# Shaping a nanobody against bacterial PurH

The surface this nanobody covers is a largely hydrophobic patch of β-strand, flanked by helices and loops. It belongs to a portion of the bacterial bifunctional purine biosynthesis protein PurH. All structures and binding effects described here, however believable, come from computation and have not been measured.

Target sequence: MEALIYAWKAVSVLKSNAIAIAKKDSVLGLGCGQTSRIDAVQLALWKAKKFGHDLTDSVCASDGFFPFRDCIDTLAKNGISAIIQPGGSKNDAECISACNELNIAMVFTGFRHFKH

Starting nanobody (VHH): QVQLVESGGGSVQAGGSLRLSCAASGSPLSRYNLGWFRQAPGKEREGVAALVPVLDRTYYANSVKGRFTVSLDNAKNTVYLQMNSLKPEDTALYYCAAALVFYEGNLKPEGFDYWGQGTQVTVSA

In silico complex, binder last:
């Protein structure tokens, strides 16, 4: 199963705000139940590193849109190379610019997996 | 930056086949949304097929489903369009295109950032 599809399915069963970091057929870290998107990103990264995972060329799924580029900048610093998210932020252009600057693939799905 | 060069265009009789190639330099295509587009004289450029390697998914315009197949050879950094059962209405200038950030399944030209120069396909009755 391709890593982005796997990560996208993983976030579909998590409480919002949720982030999954994955490689092909493997979840490396999860962050969920957070009130901010950046906190969910930091939690997922922290958990992946806690278990000693190599995050180089790993991918990220987000169940909701990134509100600012800070999530993308943080993910890039940790070796994330592809992102899947619904989009729909008024700051989508800022996130697009960040991905192009940082050479990160990003797929907008156009819908969300919100869970409470 | 990715640079794209199409080849393989030509003239063929209706019912025939052609394979277009789009070779890339500067960046691996495996991270990009990859598309094939065509433009007939006096018409708007239209999406024909897309390949999303990071999702392992392909998309086709209804007019070409079952006749055209898009594929990627990572080792050659080349995307192909296999065109079978060609019809005169398939006559157009064919372009390959790429985008690093994209909406899934989008076949609109506005969703692509990098373009080749095009290769002509002519299908005679």
């Amino acid at each position: 199963m391709e890593a982005l599809i796997y990560a996208w399915k993983a976030v579909s069963v998590l409480k919002s705000n949720a982030i999954a970091i994955a490689k092909k057929d493997s979840v490396l870290g999860l962050g969920c139940g957070q009130t901010s998107r950046i906190d969910a990103v930091q939690l997922a990264l922290w958990k992946a590193k806690k278990f000693g995972h190599d995050l180089t060329d790993s991918v990220c799924a987000s169940d909701g849109f990134f509100p600012f580029r800070d999530c993308i900048d943080t993910l890039a610093k940790n070796g994330i190379s592809a992102i899947i998210q619904p989009g729909g932020s008024k700051n989508d252009a800022e996130c697009i610019s960040a991905c192009n600057e940082l050479n990160i693939a990003m797929v907008f799905t156009g819908f969300r997996h919100f869970k409470h | 930056q990715v640079q794209l060069v199409e080849s393989g265009g030509g003239s063929v009789q209706a019912g025939g086949s052609l394979r277009l190639s789009c070779a890339a330099s500067g960046s691996p295509l495996s991270r990009y949304n990859l598309g094939w587009f065509r433009q007939a004289p006096g018409k708007e450029r239209e999406g024909v097929a897309a390949l999303v390697p990071v999702l392992d998914r392909t998309y086709y315009a209804n007019s070409v489903k079952g006749r055209f197949t898009v594929s990627l050879d990572n080792a050659k950094n080349t995307v192909y369009l296999q065109m079978n059962s060609l019809k005169p209405e398939d006559t157009a200038l064919y372009y390959c295109a790429a985008a690093l950030v994209f909406y899934e399944g989008n076949l609109k030209p506005e969703g692509f950032d990098y373009w080749g120069q095009g290769t002509q396909v002519t299908v005679s009755a």

Residues are numbered sequentially along each chain, not by an antibody scheme. At the start, the binder's CDR3 runs alongside a target strand, with Leu100, Phe102 and Glu104 making backbone hydrogen bonds to target Met106 and Phe108. From CDR2, Val54 and Leu55 rest against the helix carrying target Leu4 and Ile5. Every substitution is in the binder, and each round is compared with the baseline, the best design up to that point.

## Round 1: Val52→Ile, Tyr103→Pro

This pair is predicted to be very harmful. Binder Val52, in CDR2, has no lasting target contact, while Tyr103, in CDR3, lies against target Phe108. The variant cannot be placed reliably on the target. Proline restricts the backbone and may distort the strand pairing on either side of it, though this round cannot separate the two changes.

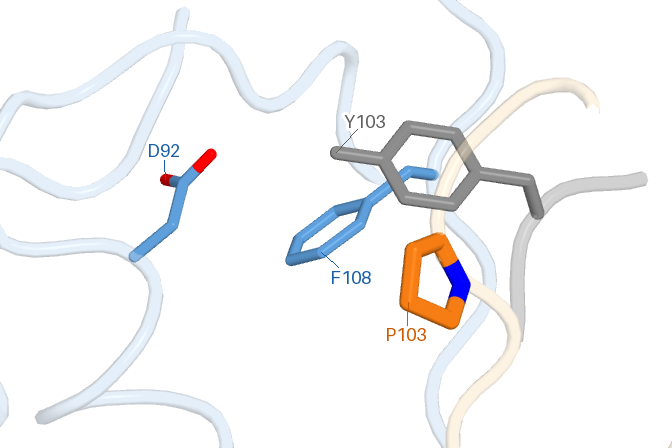
Tyr103→Pro with target Asp92 and Phe108; in close-ups the old side chain is gray, the new one orange and target residues blue. The close-ups each come from a single predicted structure, whose polar contacts are dashed; the text follows the consensus of the predictions, so the two can differ.

## Round 2: Tyr103→Asn, Gly105→Glu

Together, these CDR3 substitutions are predicted to be harmful. Asparagine keeps the contact with target Phe108, and Glu105, like the glycine, finds no partner. Between them, binder Glu104 gains contact with target Phe111 but loses its backbone hydrogen bond to Phe108. That loosened pairing may account for the decline.

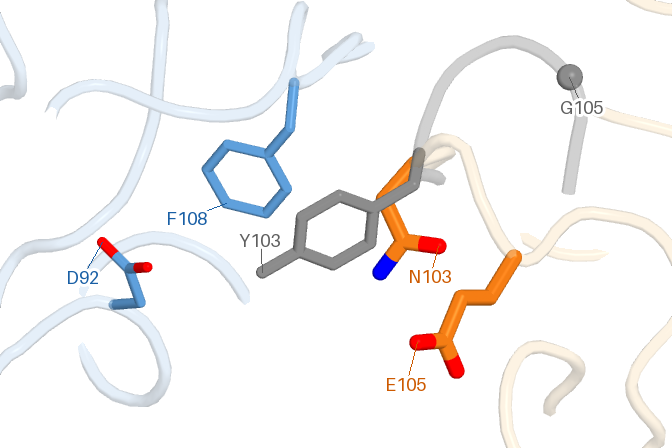
Tyr103→Asn and Gly105→Glu with target Asp92 and Phe108.

## Round 3: Glu104→Ile, Gly105→Glu

The combination is predicted to be harmless, leaving the design about level. Binder Ile104 preserves the backbone bond to target Phe108 and adds contact with Thr109, while Glu105 again stays unengaged. The extra contact brings no net gain, so the baseline is unchanged.

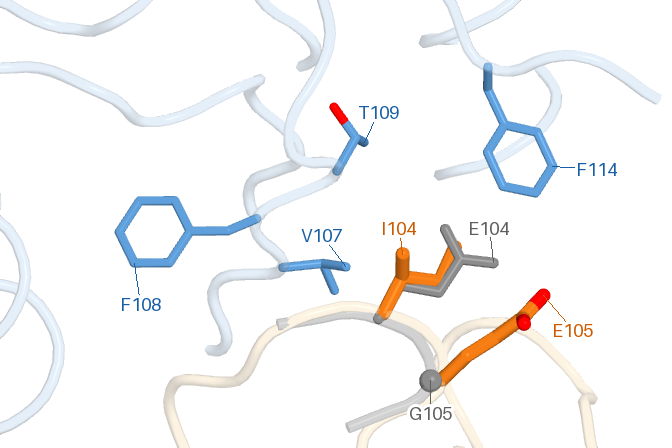
Glu104→Ile and Gly105→Glu with target Val107, Phe108, Thr109 and Phe114.

## Round 4: Leu55→Ser, Leu100→Val

Shortening both leucines is predicted to be severely harmful. In the baseline, binder Leu55 covers target Leu4 and Ile5, and Leu100 lies along target Asn103, Ile104 and Ala105. No dependable binding arrangement emerges for the variant. Removing hydrophobic surface from CDR2 and CDR3 at once is a likely cause.

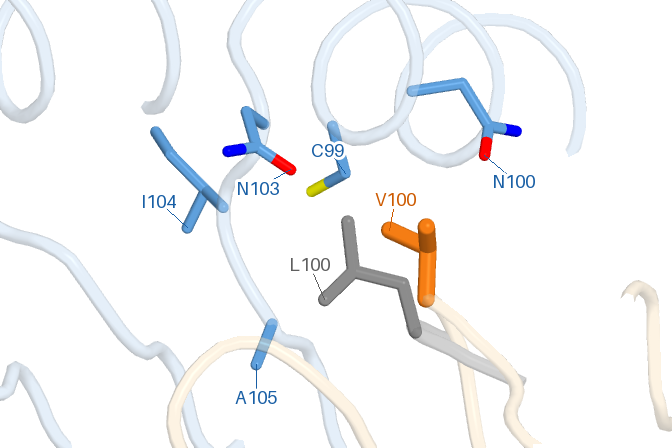
Leu100→Val with target Cys99, Asn100, Asn103, Ile104 and Ala105.

## Round 5: Pro53→Lys, Tyr103→Asp

A harmful effect is predicted here. In CDR2, lysine only grazes target Glu2, as proline did, so the opposite charges form no salt bridge. Binder Asp103 keeps just a trace of the tyrosine's contact with target Phe108. A short, charged side chain is probably a poor neighbor for that ring.

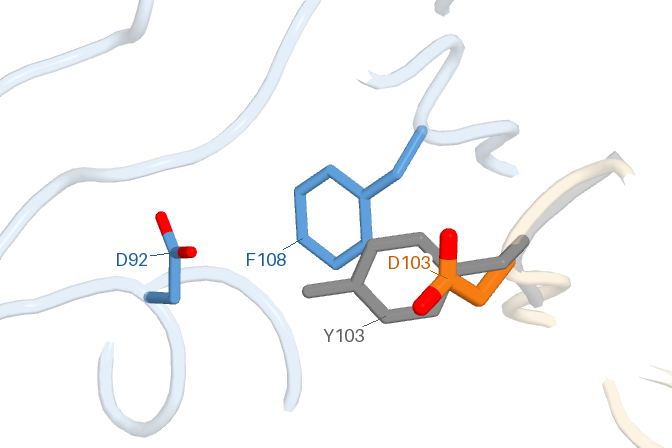
Tyr103→Asp with target Asp92 and Phe108.

## Round 6: Tyr32→Trp, Tyr103→Asp

These substitutions are predicted to be harmful. In CDR1, tryptophan loses the tyrosine's faint contact with target Asn103, and binder Leu55 trades target Ile5 for Ile84. Binder Asp103 again hardly reaches Phe108. Its presence in two weaker variants casts suspicion on it without isolating its effect.

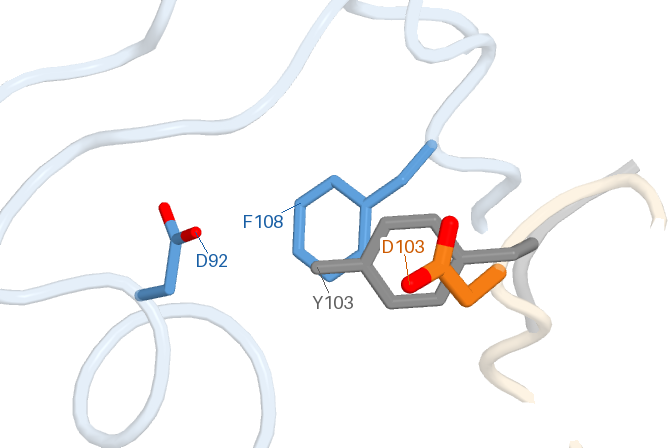
Tyr103→Asp with target Asp92 and Phe108.

## Round 7: Glu104→Ile, Phe112→Lys

This CDR3 pair is predicted to be helpful and becomes the baseline. Binder Ile104 retains the backbone bond to target Phe108 and settles against Val107 and Thr109, as suits a β-branched hydrophobic residue in a strand. Where Phe112 had no stable contact, Lys112 lies against target Asn100 and hydrogen-bonds with it.

Elsewhere, binder Asn33 bonds to the backbone of target Met106, and Val54 and Leu55 reach target Ala82 and Ile84 respectively, although Leu100 leaves target Ile104. Since the isoleucine gave no net gain in round 3, the lysine may matter, but neither is tested alone.

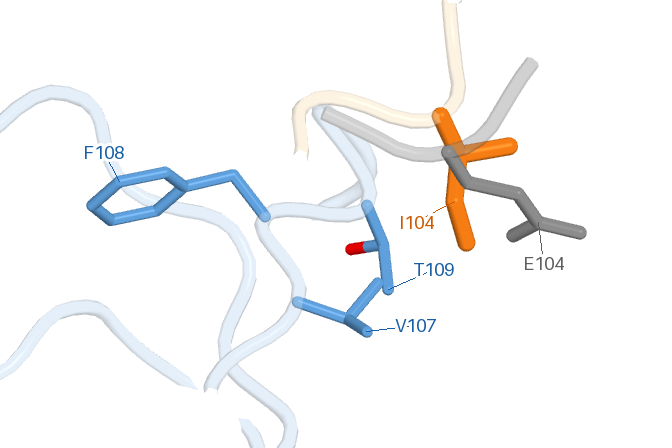
Glu104→Ile with target Val107, Phe108 and Thr109.

## Round 8: Tyr103→Pro, Ile104→Glu

The prediction for this pair is strongly harmful. It removes the binder side chains that meet target Phe108, Val107 and Thr109, and the complex can no longer be modelled with confidence. The starting design accommodates Glu104, so proline is the likelier cause.

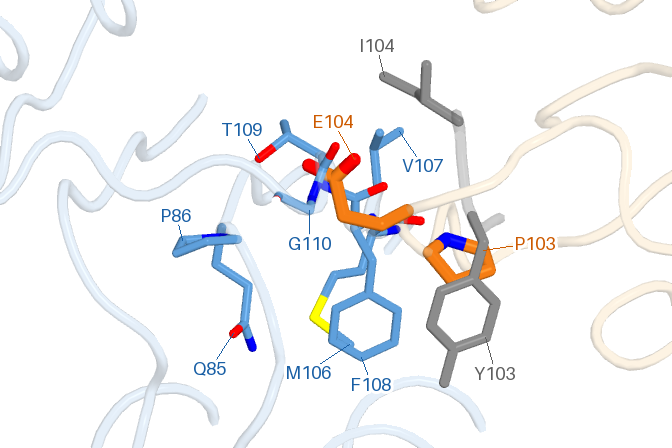
Ile104→Glu and Tyr103→Pro, with the variant laid onto the earlier design's pose, near target Met106, Val107, Phe108 and Thr109.

## Round 9: Tyr103→Pro, Ile104→Glu, Lys112→Phe

These three are predicted to be very harmful, again leaving no trustworthy placement. Two of them undo round 7, removing the residues that engage target Val107, Thr109 and Asn100. What remains is the starting design with only Pro103 changed. Proline alone is therefore enough to upset the modelled complex, probably by disturbing the paired strand.

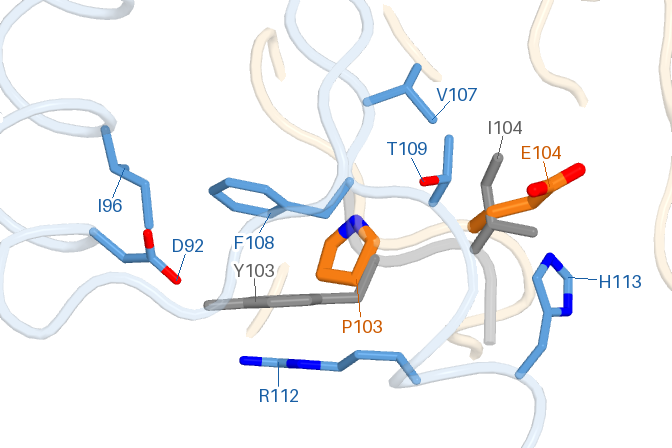
Ile104→Glu and Tyr103→Pro with target Ile96, Val107, Phe108 and Thr109.

## Round 10: Val101→Met, Ile104→Leu

Both CDR3 positions stay hydrophobic, yet the result is predicted to be harmful. Binder Val101 nestles among target Ile96, Met106 and Phe108, whereas methionine misses Phe108. Leu104 keeps the backbone bond and the Thr109 contact but loses target Val107, which binder Leu55 picks up in place of Ile84. Shape seems to matter here as well as hydrophobicity.

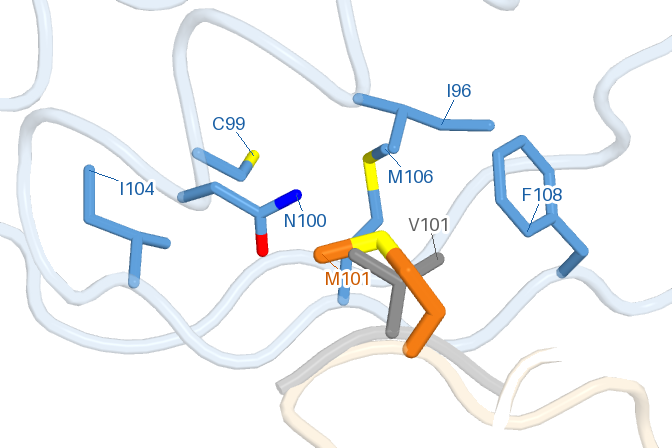
Val101→Met with target Ile96, Met106 and Phe108.

## Round 11: Arg57→Met, Phe102→Tyr

This change is predicted to be harmful. Methionine gives up the light contact between CDR2 Arg57 and target Ile5, while binder Tyr102 keeps the backbone bonds to target Met106 and Phe108. Such small differences do not explain the outcome.

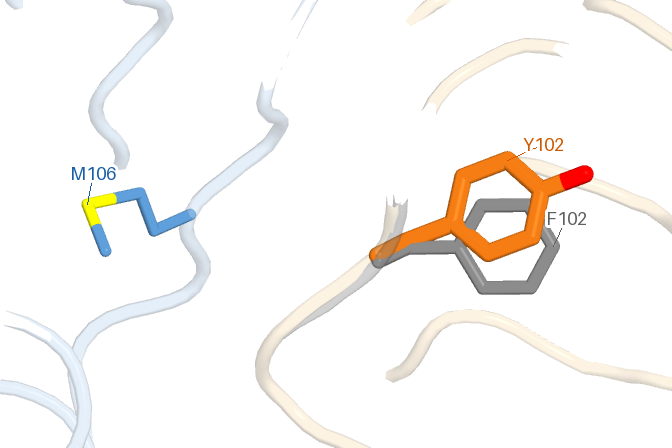
Phe102→Tyr with target Met106.

## Round 12: Pro53→Ser, Tyr103→Asn, Gly105→Glu

The trio is predicted to be helpful, and all three are carried forward. Binder position 53 stays off the target, Asn103 maintains contact with target Phe108, and Glu105 now meets target Gly110. The unchanged binder Glu110 comes to rest against target Ile96 and Phe108. Binder Leu55 moves from Ile84 to Val107, and Asn33 loses its bond to Met106.

The same two CDR3 substitutions fared poorly in round 2. The difference could come from Ser53, or from having Ile104 and Lys112 in place, so a substitution must be judged in its context.

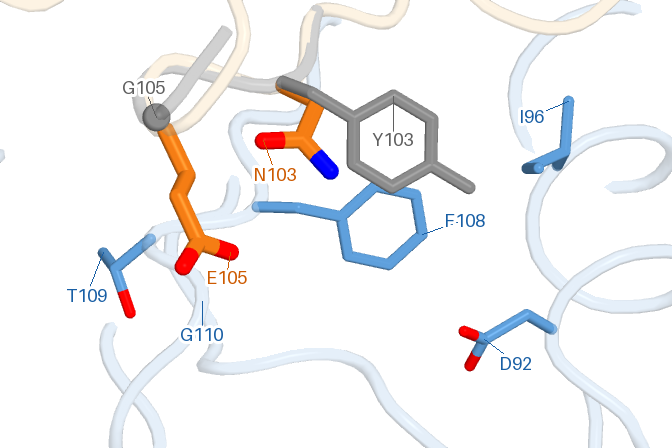
Tyr103→Asn and Gly105→Glu with target Ile96, Phe108, Thr109 and Gly110.

## Round 13: Leu55→Ile, Leu100→Glu, Glu105→Asp

A very harmful effect is predicted for this set. Binder Ile55 holds target Leu4 but lets go of Ile5 and Val107. Glu100 keeps the backbone bond to Met106 without the leucine's contacts to target Asn103 and Ala105, and the shorter Asp105 slips off Gly110. Binder Lys112 also loses a backbone bond to target Asn100. New contacts from binder Asn33 and Val52 apparently cannot offset such widespread losses.

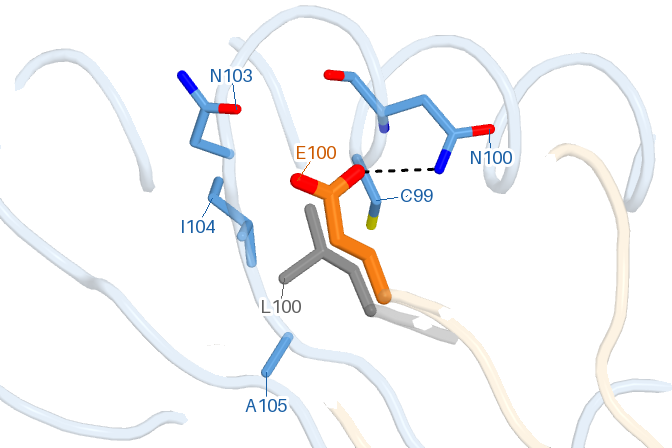
Leu100→Glu with target Cys99, Asn100, Asn103, Ile104 and Ala105.

## Round 14: Leu100→Ile, Asn103→Met

These two are predicted to be harmful. Binder Ile100 retains target Asn103 and the bond to Met106 but loses Ala105, perhaps because it branches closer to the backbone than leucine. Methionine meets target Phe108 just as asparagine did. Farther away, binder Val54 leaves target Ala82 and Glu105 leaves Gly110.

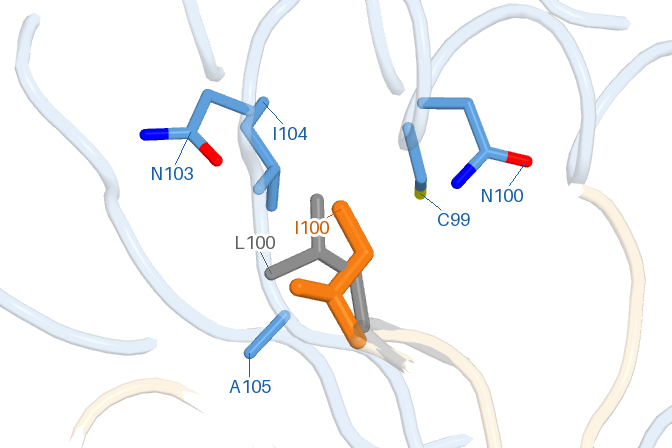
Leu100→Ile with target Cys99, Asn100, Asn103, Ile104 and Ala105.

## Round 15: Val52→Ile, Asn106→Arg

This pair is predicted to be helpful, giving a new baseline. Binder Ile52 only brushes target Val107, as valine did, and CDR3 position 106 has no persistent target contact before or after. The contacts do not explain the gain, though an effect on the binder's own loops is possible.

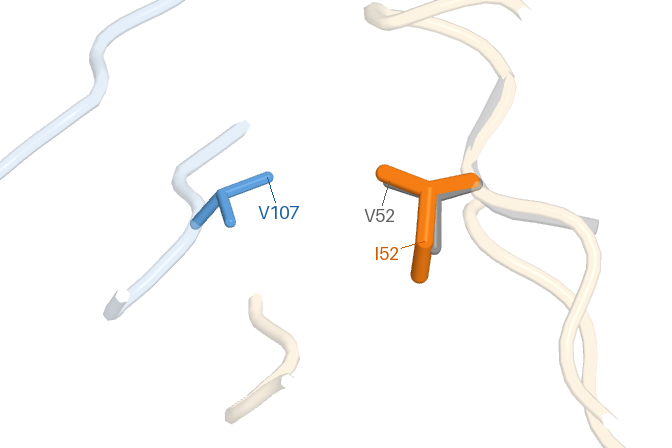
Val52→Ile with target Val107.

## Round 16: Glu105→Asp, Glu110→Asp

Trimming both CDR3 glutamates is predicted to be harmful. Binder Asp105 still meets target Gly110, but Asp110 keeps Ile96 while losing Phe108. Binder Lys112 also loses its backbone bond to target Asn100. With charge unchanged, the shorter reach is a plausible explanation.

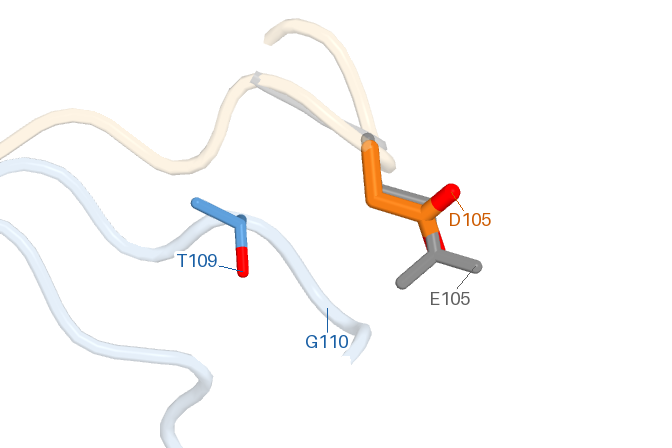
Glu105→Asp with target Thr109 and Gly110.

## Round 17: Leu100→Val, Ile104→Tyr

These substitutions are predicted to be highly harmful. Both positions keep their backbone bonds, but binder Val100 shifts from target Asn103 to Cys99, and Tyr104 loses target Val107. Binder Asn103 parts from Phe108, and Lys112 loses its packing and backbone bond with target Asn100, while Val54 gains Ala105. Strand pairing seems insufficient when the surrounding side chains fit poorly.

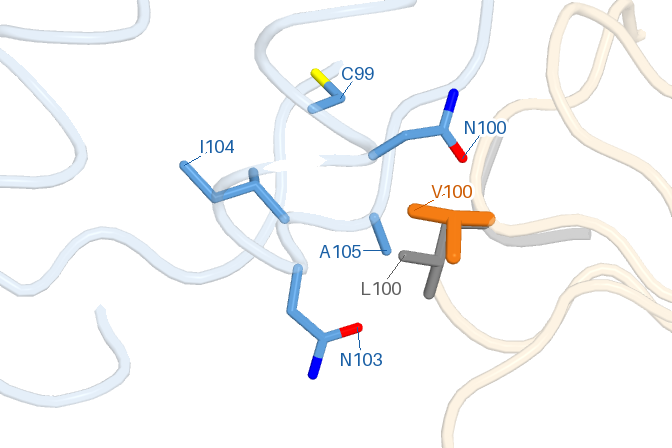
Leu100→Val with target Cys99, Asn100, Asn103, Ile104 and Ala105.

## Round 18: Leu55→Arg, Val101→Ile, Phe102→Tyr

The outcome is predicted to be severely harmful. Binder Ile101 adds target Cys99 to the valine's contacts, and Tyr102 preserves the backbone bonds. However, Arg55 abandons target Leu4 and Ile5, the binder shifts, and Val54 loses Leu4 and Ala82. A charged side chain facing that hydrophobic helix probably dislodges CDR2, though the other changes may contribute.

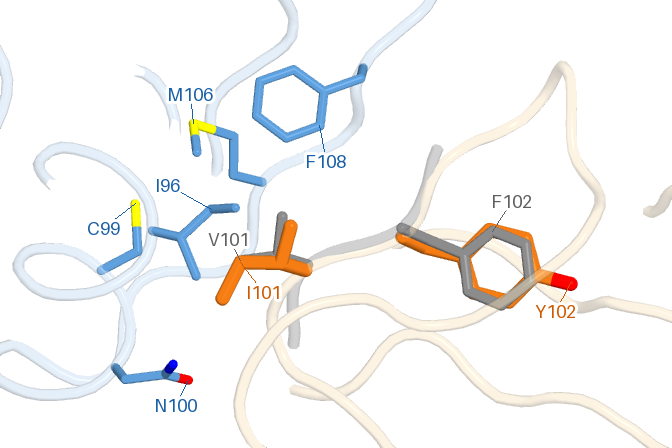
Val101→Ile and Phe102→Tyr with target Ile96, Cys99, Met106 and Phe108.

## What the predictions favor

The best design is the baseline from round 15. It carries Val52→Ile, Pro53→Ser, Tyr103→Asn, Glu104→Ile, Gly105→Glu, Asn106→Arg and Phe112→Lys. It is predicted to be far better than the start, and its interface is modelled with confidence.

Final nanobody: QVQLVESGGGSVQAGGSLRLSCAASGSPLSRYNLGWFRQAPGKEREGVAALISVLDRTYYANSVKGRFTVSLDNAKNTVYLQMNSLKPEDTALYYCAAALVFNIERLKPEGKDYWGQGTQVTVSA

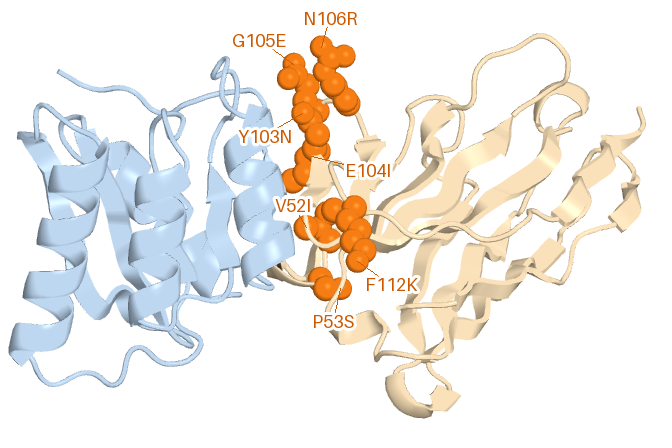
The whole final complex, with the target pale blue, the binder pale orange and side chains that differ from the start as orange spheres.

The predictions favor a CDR3 that pairs as a strand with target Met106 and Phe108 through the backbone of binder positions 100, 102 and 104. The preferred side chains are leucine at 100 against target Asn103, compact valine at 101 among Ile96, Met106 and Phe108, phenylalanine at 102, and isoleucine at 104 against Val107. Binder position 103 can meet Phe108 with tyrosine or, in a suitable context, asparagine.

Around this core, the models favor hydrophobic binder Val54 and Leu55 over target Leu4, Ile5 and Ala82, with Arg57 also against Ile5. They also favor full-length glutamates at binder 105 and 110, reaching target Gly110 and the Ile96–Phe108 patch respectively, and lysine at 112 bonding with target Asn100.

The clearest thing to avoid is proline at binder position 103. Aspartate there, tyrosine at 102, and every replacement tried for Leu55 or Leu100 also appear only in designs predicted to be weaker, although always alongside other substitutions.